Side-chain swaps in a minibinder designed against TsaE

Target sequence: MFKLKLKNESRTLLLGSAVGSIIKNHDFKNFEIHLNGNLGAGKTTLVRGVLQSLNWTDVVTSPSYTLCEEYEIDRKLLLHVDLYRINSLEDVEVLNLDRKTDMQKVIFIEWPENLQTDRDVDVIINLDHDHMARHASIKCKDIEIESSIKAYYETN

Starting binder sequence: GEAEVEAYIERLARANLEQLRAVNRRVEENPTPEDKAYQRALFQQLAQVYAVAERPDRSESELDGLLASFLAGVSERDRRRFLAALARQ

The two are predicted to dock like this:
């Protein structure tokens, strides 16, 4: 686990680009990222940074009004999920997060404490905000991925 | 009244969940643009229904507005499917 100070929105976008570099350059079938943090902590901004680094040029909206936003880009299926209002297993099941696809699947889950089941998570990102700055903590299941995210963020 | 608004919220949510299960199966078997559009509209309505449910000043006219907007945004086939599901609740 490592920690970052995010001085402004541009640094949150850069952290997104660091995660995007893993998605772009690694071979995986499924890659799941959990995003913890308060409303306004930068969760959607981080996902926008990921999508921008993958050359997504259209609007990226918060999934708070749709529960799930889908993006198909460069043979990847990216799901951006907000569980804030979800409080039952039935609600989670209808999102169909584990559906089969021949694409590489990337799942970003906001408010993952509402999942109702255990999941195999690759990256946990905690975002918080105090009166002075935003902060992030990043923990990865794979230490090489964790080191690569850190190195990318620190060199860009 | 309050009890009538709560019952309306529940009926809309249950109809959404029923239709989401059905459309998820169809999309998994053979995704079509129409079914994907319906699936997205159902998720959108469900999120909006839950957002209304959290507010103490919610009203039947708000729920009527949500339903009307949803029905206007989906095909005639899917309008019939949703209304049949709603009637079953």
């Amino acid at each position: 686990m490592f920690k970052l100070k995010l001085k402004n929105e541009s640094r949150t976008l850069l952290l997104g680009s660091a995660v995007g570099s893993i998605i772009k350059n690694h071979d995986f079938k499924n890659f799941e990222i959990h995003l913890n943090g308060n409303l306004g902590a930068g969760k959607t901004t981080l996902v926008r940074g990921v999508l921008q680094s993958l050359n997504w040029t259209d609007v990226v909206t918060s999934p708070s009004y749709t529960l799930c936003e889908e993006y198909e880009i460069d043979r990847k299926l990216l799901l951006h999920v907000d569980l804030y209002r979800i409080n039952s297993l039935e609600d989670v099941e209808v999102l169909n997060l584990d559906r089969k696809t021949d694409m590489q699947k990337v799942i970003f889950i906001e408010w993952p404490e509402n999942l109702q089941t255990d999941r195999d998570v690759d990256v946990i990102i905690n975002l918080d905000h105090d009166h002075m700055a935003r902060h992030a903590s990043i923990k990865c299941k794979d230490i090489e991925i964790e080191s690569s995210i850190k190195a990318y963020y620190e060199t860009n | 009244g309050e009890a009538e608004v709560e019952a309306y919220i529940e009926r809309l949510a249950r109809a959404n969940l029923e239709q989401l299960r059905a459309v998820n199966r169809r999309v998994e078997e053979n995704p079509t643009p129409e079914d994907k559009a319906y699936q997205r509209a159902l998720f959108q309505q469900l999120a909006q229904v839950y957002a209304v449910a959290e507010r103490p000043d919610r009203s039947e006219s708000e729920l009527d507005g949500l339903l009307a907007s949803f029905l206007a945004g989906v095909s005639e086939r899917d309008r019939r499917r949703f209304l049949a599901a709603l009637a079953r609740q």

The target is the tRNA threonylcarbamoyladenosine biosynthesis protein TsaE from Pseudomonadota, and the binder is an 89-residue minibinder. The target site comprises strand residues Cys68, Glu69, Glu70 and Glu72, helical residues Glu90, Asp91, Glu93, Val94 and Leu95, and loop residues including Tyr65, Thr66, Leu67, Arg85, Asn96, Arg99 and Lys100. All structures and binding outcomes here are computed predictions, not laboratory measurements. Each mutant is made from and compared with the current lead, initially the starting design.

Following Leu20Ala and Glu28Met, the binder is predicted to bind more weakly. Both swaps lie in helix 1, where one shortens a hydrophobic side chain and the other removes a negative charge. Neither the starting design nor this mutant can be placed reliably on the target, so contacts cannot explain the result.

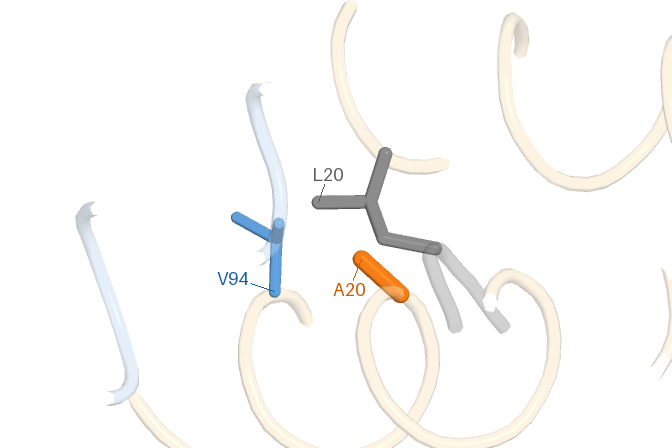
Leu20Ala beside target Val94, with the old side chain in gray, the new one in orange and the target residue in blue. Here and below, any dashes link polar atoms that lie close in one sampled model; the description keeps to bonds found in a majority of the models.

The binder bearing Ala51Gly and Glu54Asp underperforms the current lead in the prediction. Its position on the target is also uncertain. Glycine and aspartate generally favor helices less than the residues they replace, so helix 2 may be destabilized, although the swaps are not tested separately.

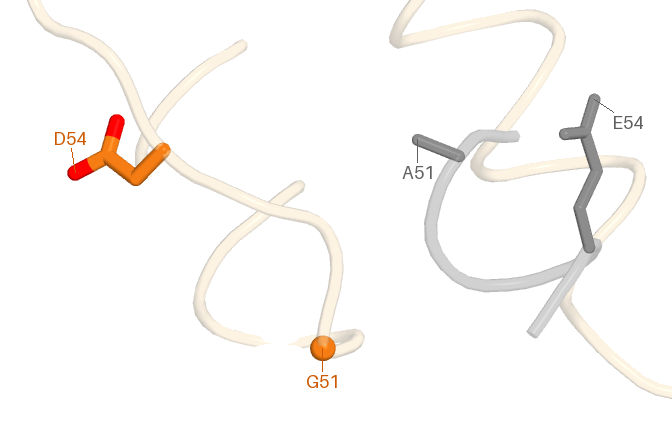
Ala51Gly and Glu54Asp, with the old binder laid onto the new pose and no target residue near enough to draw.

The pairing of Leu20Met with Gln39His is likely detrimental to predicted binding. It puts a more flexible hydrophobic side chain in helix 1 and an imidazole ring in place of an amide in helix 2. No dependable binding mode emerges, and the loss cannot be assigned to either swap.

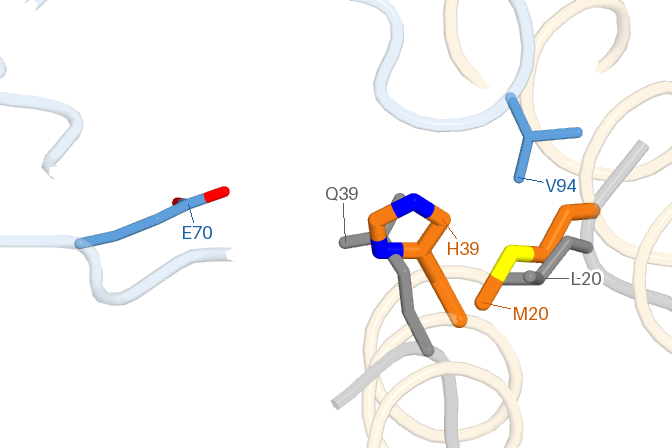
Leu20Met and Gln39His with target Glu70 and Val94.

For the Ala47Met mutant, the prediction is poorer binding. A methyl group in helix 2 becomes a long, flexible side chain that needs more room, but the modelled complex is too uncertain to show whether crowding is the cause.

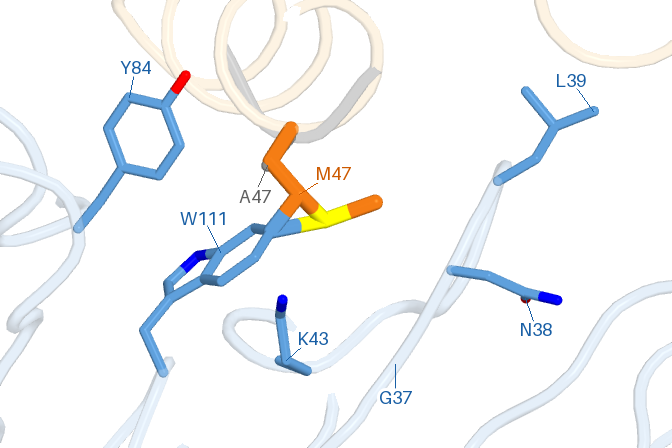
Ala47Met with target Leu39, Lys43, Tyr84, Trp111 and neighbors, the old binder laid onto the new pose.

Following Tyr50Glu, computed binding is weaker than for the current lead. This helix 2 position trades an aromatic surface for a negative charge, and neither side chain has identifiable partners on the target.

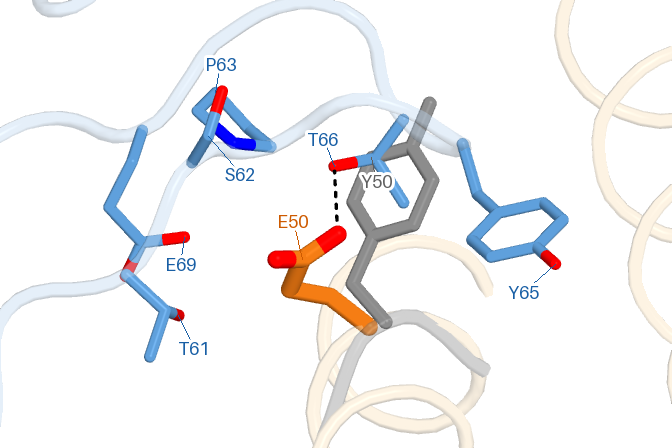
Tyr50Glu with target Pro63, Tyr65, Thr66, Glu69 and neighbors, the old binder laid onto the new pose.

The binder bearing Tyr50Val is predicted to fall short of the current lead. Valine is hydrophobic but small, and its branch next to the backbone tends to suit helices poorly. That may contribute, though the binder's placement remains unresolved.

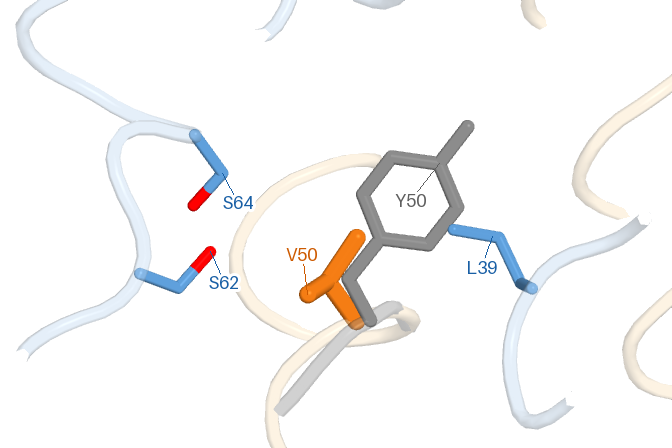
Tyr50Val with target Leu39, Ser62 and Ser64, the old binder laid onto the new pose.

Phe43Ile is expected to be detrimental to binding. The swap keeps this helix 2 position hydrophobic while exchanging a flat ring for a branched chain. There are no trustworthy contacts to compare before and after.

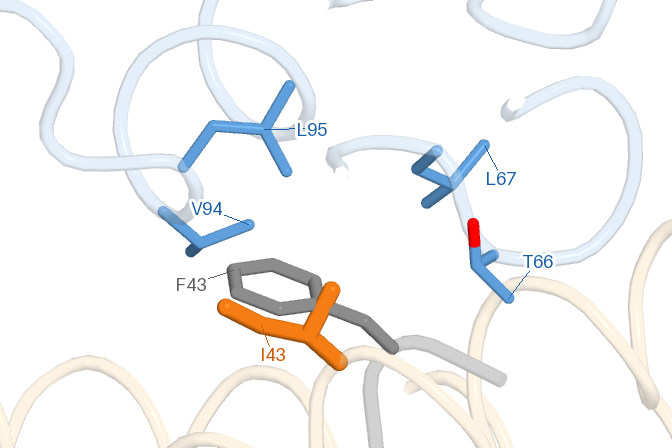
Phe43Ile with target Thr66, Leu67, Val94 and Leu95.

With the Ala47Phe mutant, modelled binding is worse, and again no reliable pose appears. Since methionine also loses here, position 47 may prefer a small side chain, at least in the starting design, which remains the current lead.

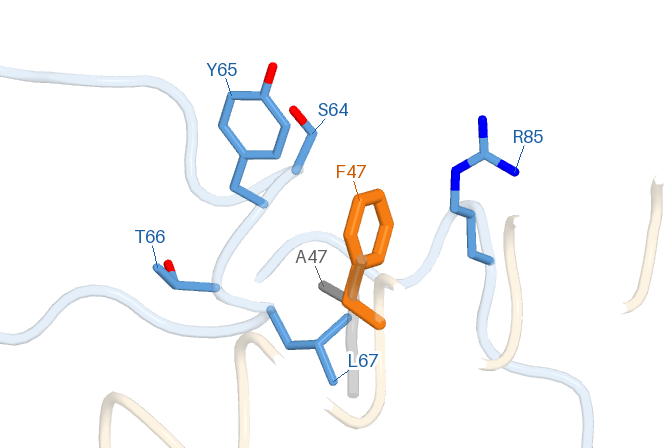
Ala47Phe with target Ser64, Tyr65, Thr66, Leu67 and Arg85.

Following Leu17Tyr and Tyr50Leu, the binder is predicted to bind more strongly, and it now adopts a well-defined pose. In helix 1, Tyr17 rests against target Glu90, Asp91 and Val94 and forms a hydrogen bond to Asp91. In helix 2, Leu50 lies against target Arg85 and Asp91. Tyrosine plausibly suits this mixed surface by offering a ring to the valine and a hydroxyl to the acid, while leucine supplies nonpolar bulk that fits a helix better than valine does. Neither swap is tested alone, so the gain belongs to the pair. Both are carried forward in the new lead.

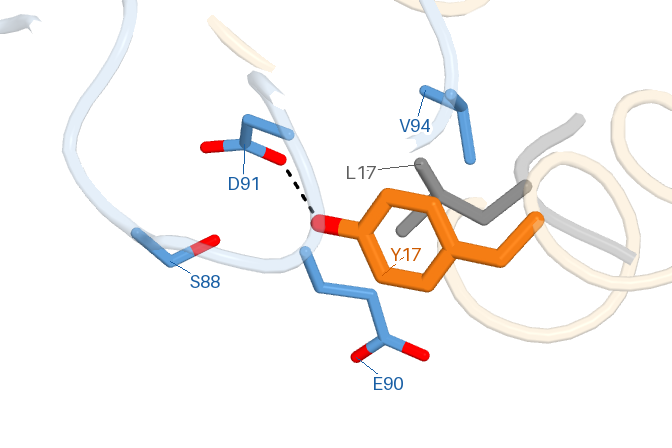
Leu17Tyr with target Ser88, Glu90, Asp91 and Val94.

The binder bearing Gln44Phe performs much like the current lead in the prediction. Gln44, in helix 2, only grazes target Tyr65, whereas phenylalanine packs against it. Elsewhere, binder Glu28 gains a hydrogen bond to the backbone of target Lys100, and binder Tyr17 loses its packing against target Asp91. These changes may offset each other, and the swap is not kept.

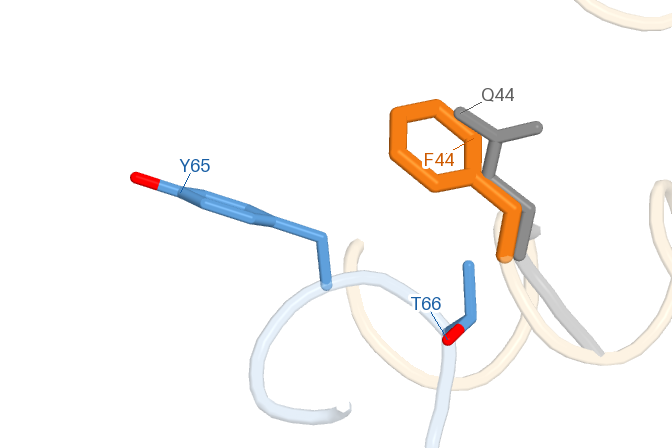
Gln44Phe with target Tyr65 and Thr66.

Arg21Asn is predicted to be highly detrimental to binding. In the current lead, Arg21 extends from helix 1 to lie along target Glu90 and form salt bridges with Glu90 and Glu93. With asparagine, the binder no longer has a reliable pose. A short, neutral side chain probably lacks both the reach and the charge to hold this acidic patch, and Arg21 is retained.

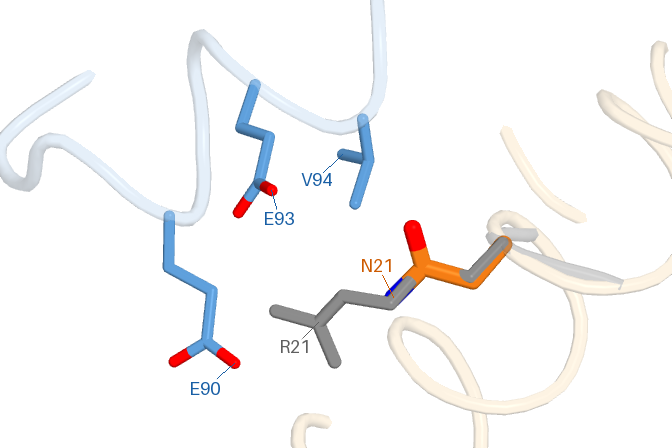
Arg21Asn with target Glu90, Glu93 and Val94, the mutant laid onto the earlier design's pose.

For the Gln39Arg mutant, the prediction is far better binding. Gln39, in helix 2, makes no consistent target contact, whereas arginine forms a salt bridge with target Glu70, despite lying near the like charge of target Arg99. Binder Lys36 shifts its salt bridge from target Glu70 to Glu72. Binder Arg21 gains packing against target Val94, as does binder Phe43 against target Cys68, while binder Tyr17 loses packing against target Asp91. The added positive charge appears to let the binder engage more of the acidic strand. The earlier histidine at this position would be shorter and mostly neutral, but it came with another swap and in a different background. Gln39Arg joins the current lead.

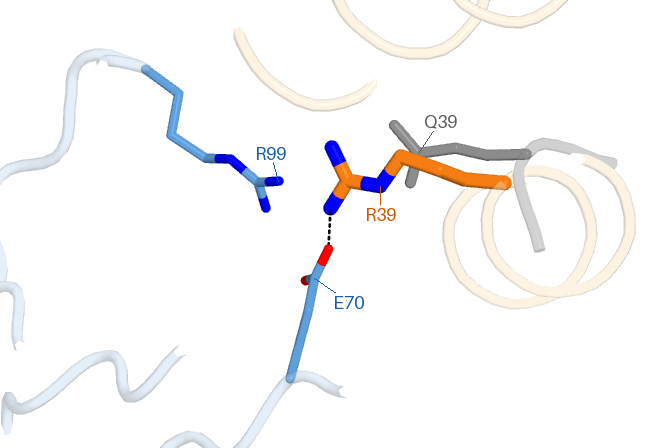
Gln39Arg with target Glu70 and Arg99.

Following Ala51Ile and Glu54Trp, the binder is expected to bind far more weakly. In the current lead both helix 2 positions meet target Arg85, Ala51 by close packing and Glu54 by a salt bridge. The mutant cannot be placed with confidence. Losing the negative charge, crowding the arginine with larger side chains, or both could be responsible. Neither swap is kept.

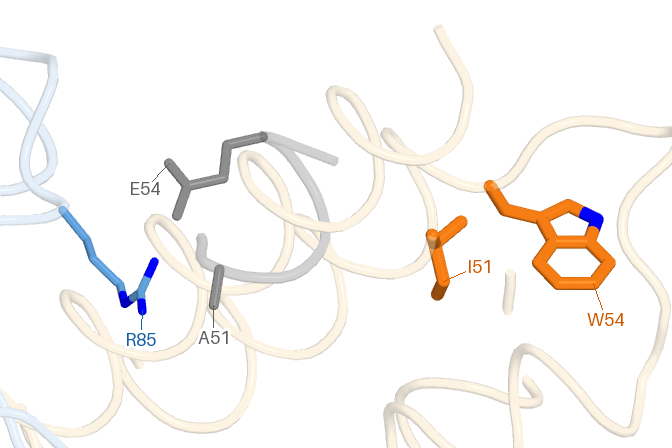
Ala51Ile and Glu54Trp with target Arg85, the mutant laid onto the earlier design's pose.

The binder bearing Leu46Phe falls far below the current lead in predicted binding. Leu46, in helix 2, sits against target Leu67, and with phenylalanine the defined pose is lost. Both side chains are hydrophobic, so the likely problem is shape, with a rigid ring failing to fit where leucine does. Leu46 stays.

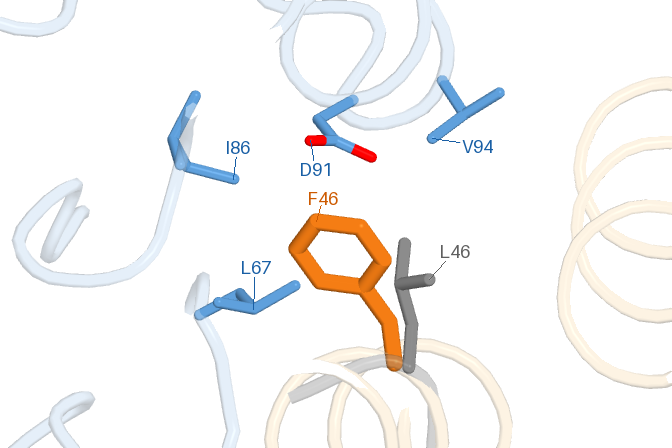
Leu46Phe with target Leu67, Ile86, Asp91 and Val94, the mutant laid onto the earlier design's pose.

Phe43Trp is likely very detrimental to computed binding. Binder Phe43 contacts both Cys68 and Leu95 of the target, whereas tryptophan keeps Leu95 but loses Cys68. The larger indole may be unable to settle between the target's strand and helix as the phenyl ring does. Together with the earlier loss for isoleucine, this suggests a specific fit for phenylalanine, which is retained.

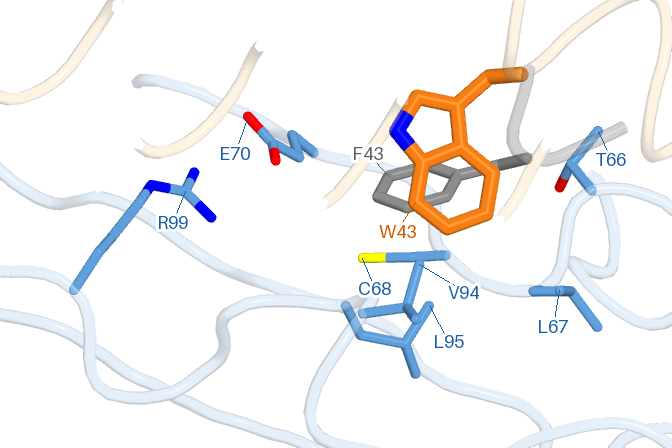
Phe43Trp with target Leu67, Cys68, Val94, Leu95 and neighbors.

With the Ala13Lys mutant, modelled binding is better. Ala13, in helix 1, has no persistent contact with the target, and lysine only brushes target Asp91. So light a contact does not by itself explain the gain, although a positive charge near the acidic target helix may add longer-range attraction. The swap is carried forward.

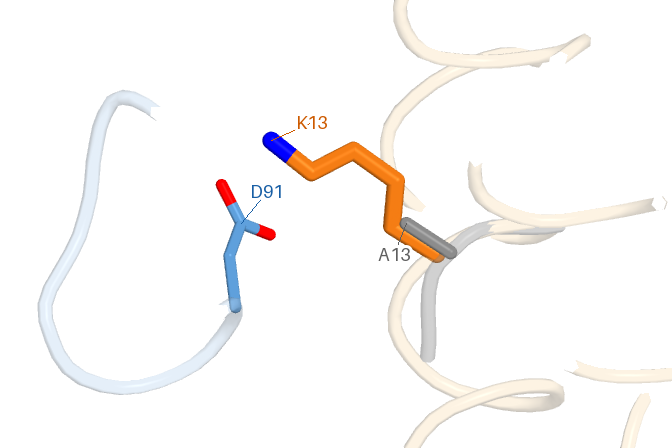
Ala13Lys with target Asp91.

The best design overall carries Ala13Lys, Leu17Tyr, Gln39Arg and Tyr50Leu. It is predicted to bind far better than the starting design, and its interface is modelled with confidence.

Final binder sequence: GEAEVEAYIERLKRANYEQLRAVNRRVEENPTPEDKAYRRALFQQLAQVLAVAERPDRSESELDGLLASFLAGVSERDRRRFLAALARQ

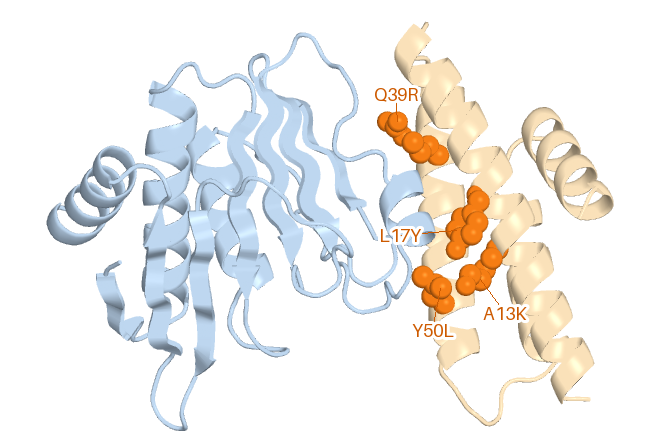
The whole final complex, with the target in pale blue, the binder in pale orange and the side chains that differ from the start as orange spheres.

Against this target, the predictions favor a closely fitted hydrophobic center flanked by complementary charges. At the center, binder Phe43 meets target Cys68 and Leu95, binder Leu46 meets target Leu67, the small binder Ala47 meets target Tyr65 and Leu67, and binder Leu20 meets target Val94.

Facing the target's acidic helix, the favored binder residues are a hydrogen-bonding aromatic at 17, introduced together with leucine at 50, and long, positive side chains at 21 and 13. Along the acidic strand, binder Lys36, Arg39 and Arg40 pair with target Glu72, Glu70 and Glu69, respectively. Target Arg85 takes the opposite charge, binder Glu54, with Leu50 and Ala51 packed alongside. Binder Asn24 hydrogen-bonds to the backbone of target Val94, although positions 24, 36 and 40 are not tested by swaps. Binder position 44, beside target Tyr65 and Thr66, accepts glutamine or phenylalanine about equally.

The predictions disfavor extra bulk at binder positions 43, 46 and 47, a short neutral residue at 21, and the joint replacement of Ala51 and Glu54 by either the smaller or the larger pair tried. They favor keeping the shape of the hydrophobic center while adding positive charge within reach of the target's acidic residues.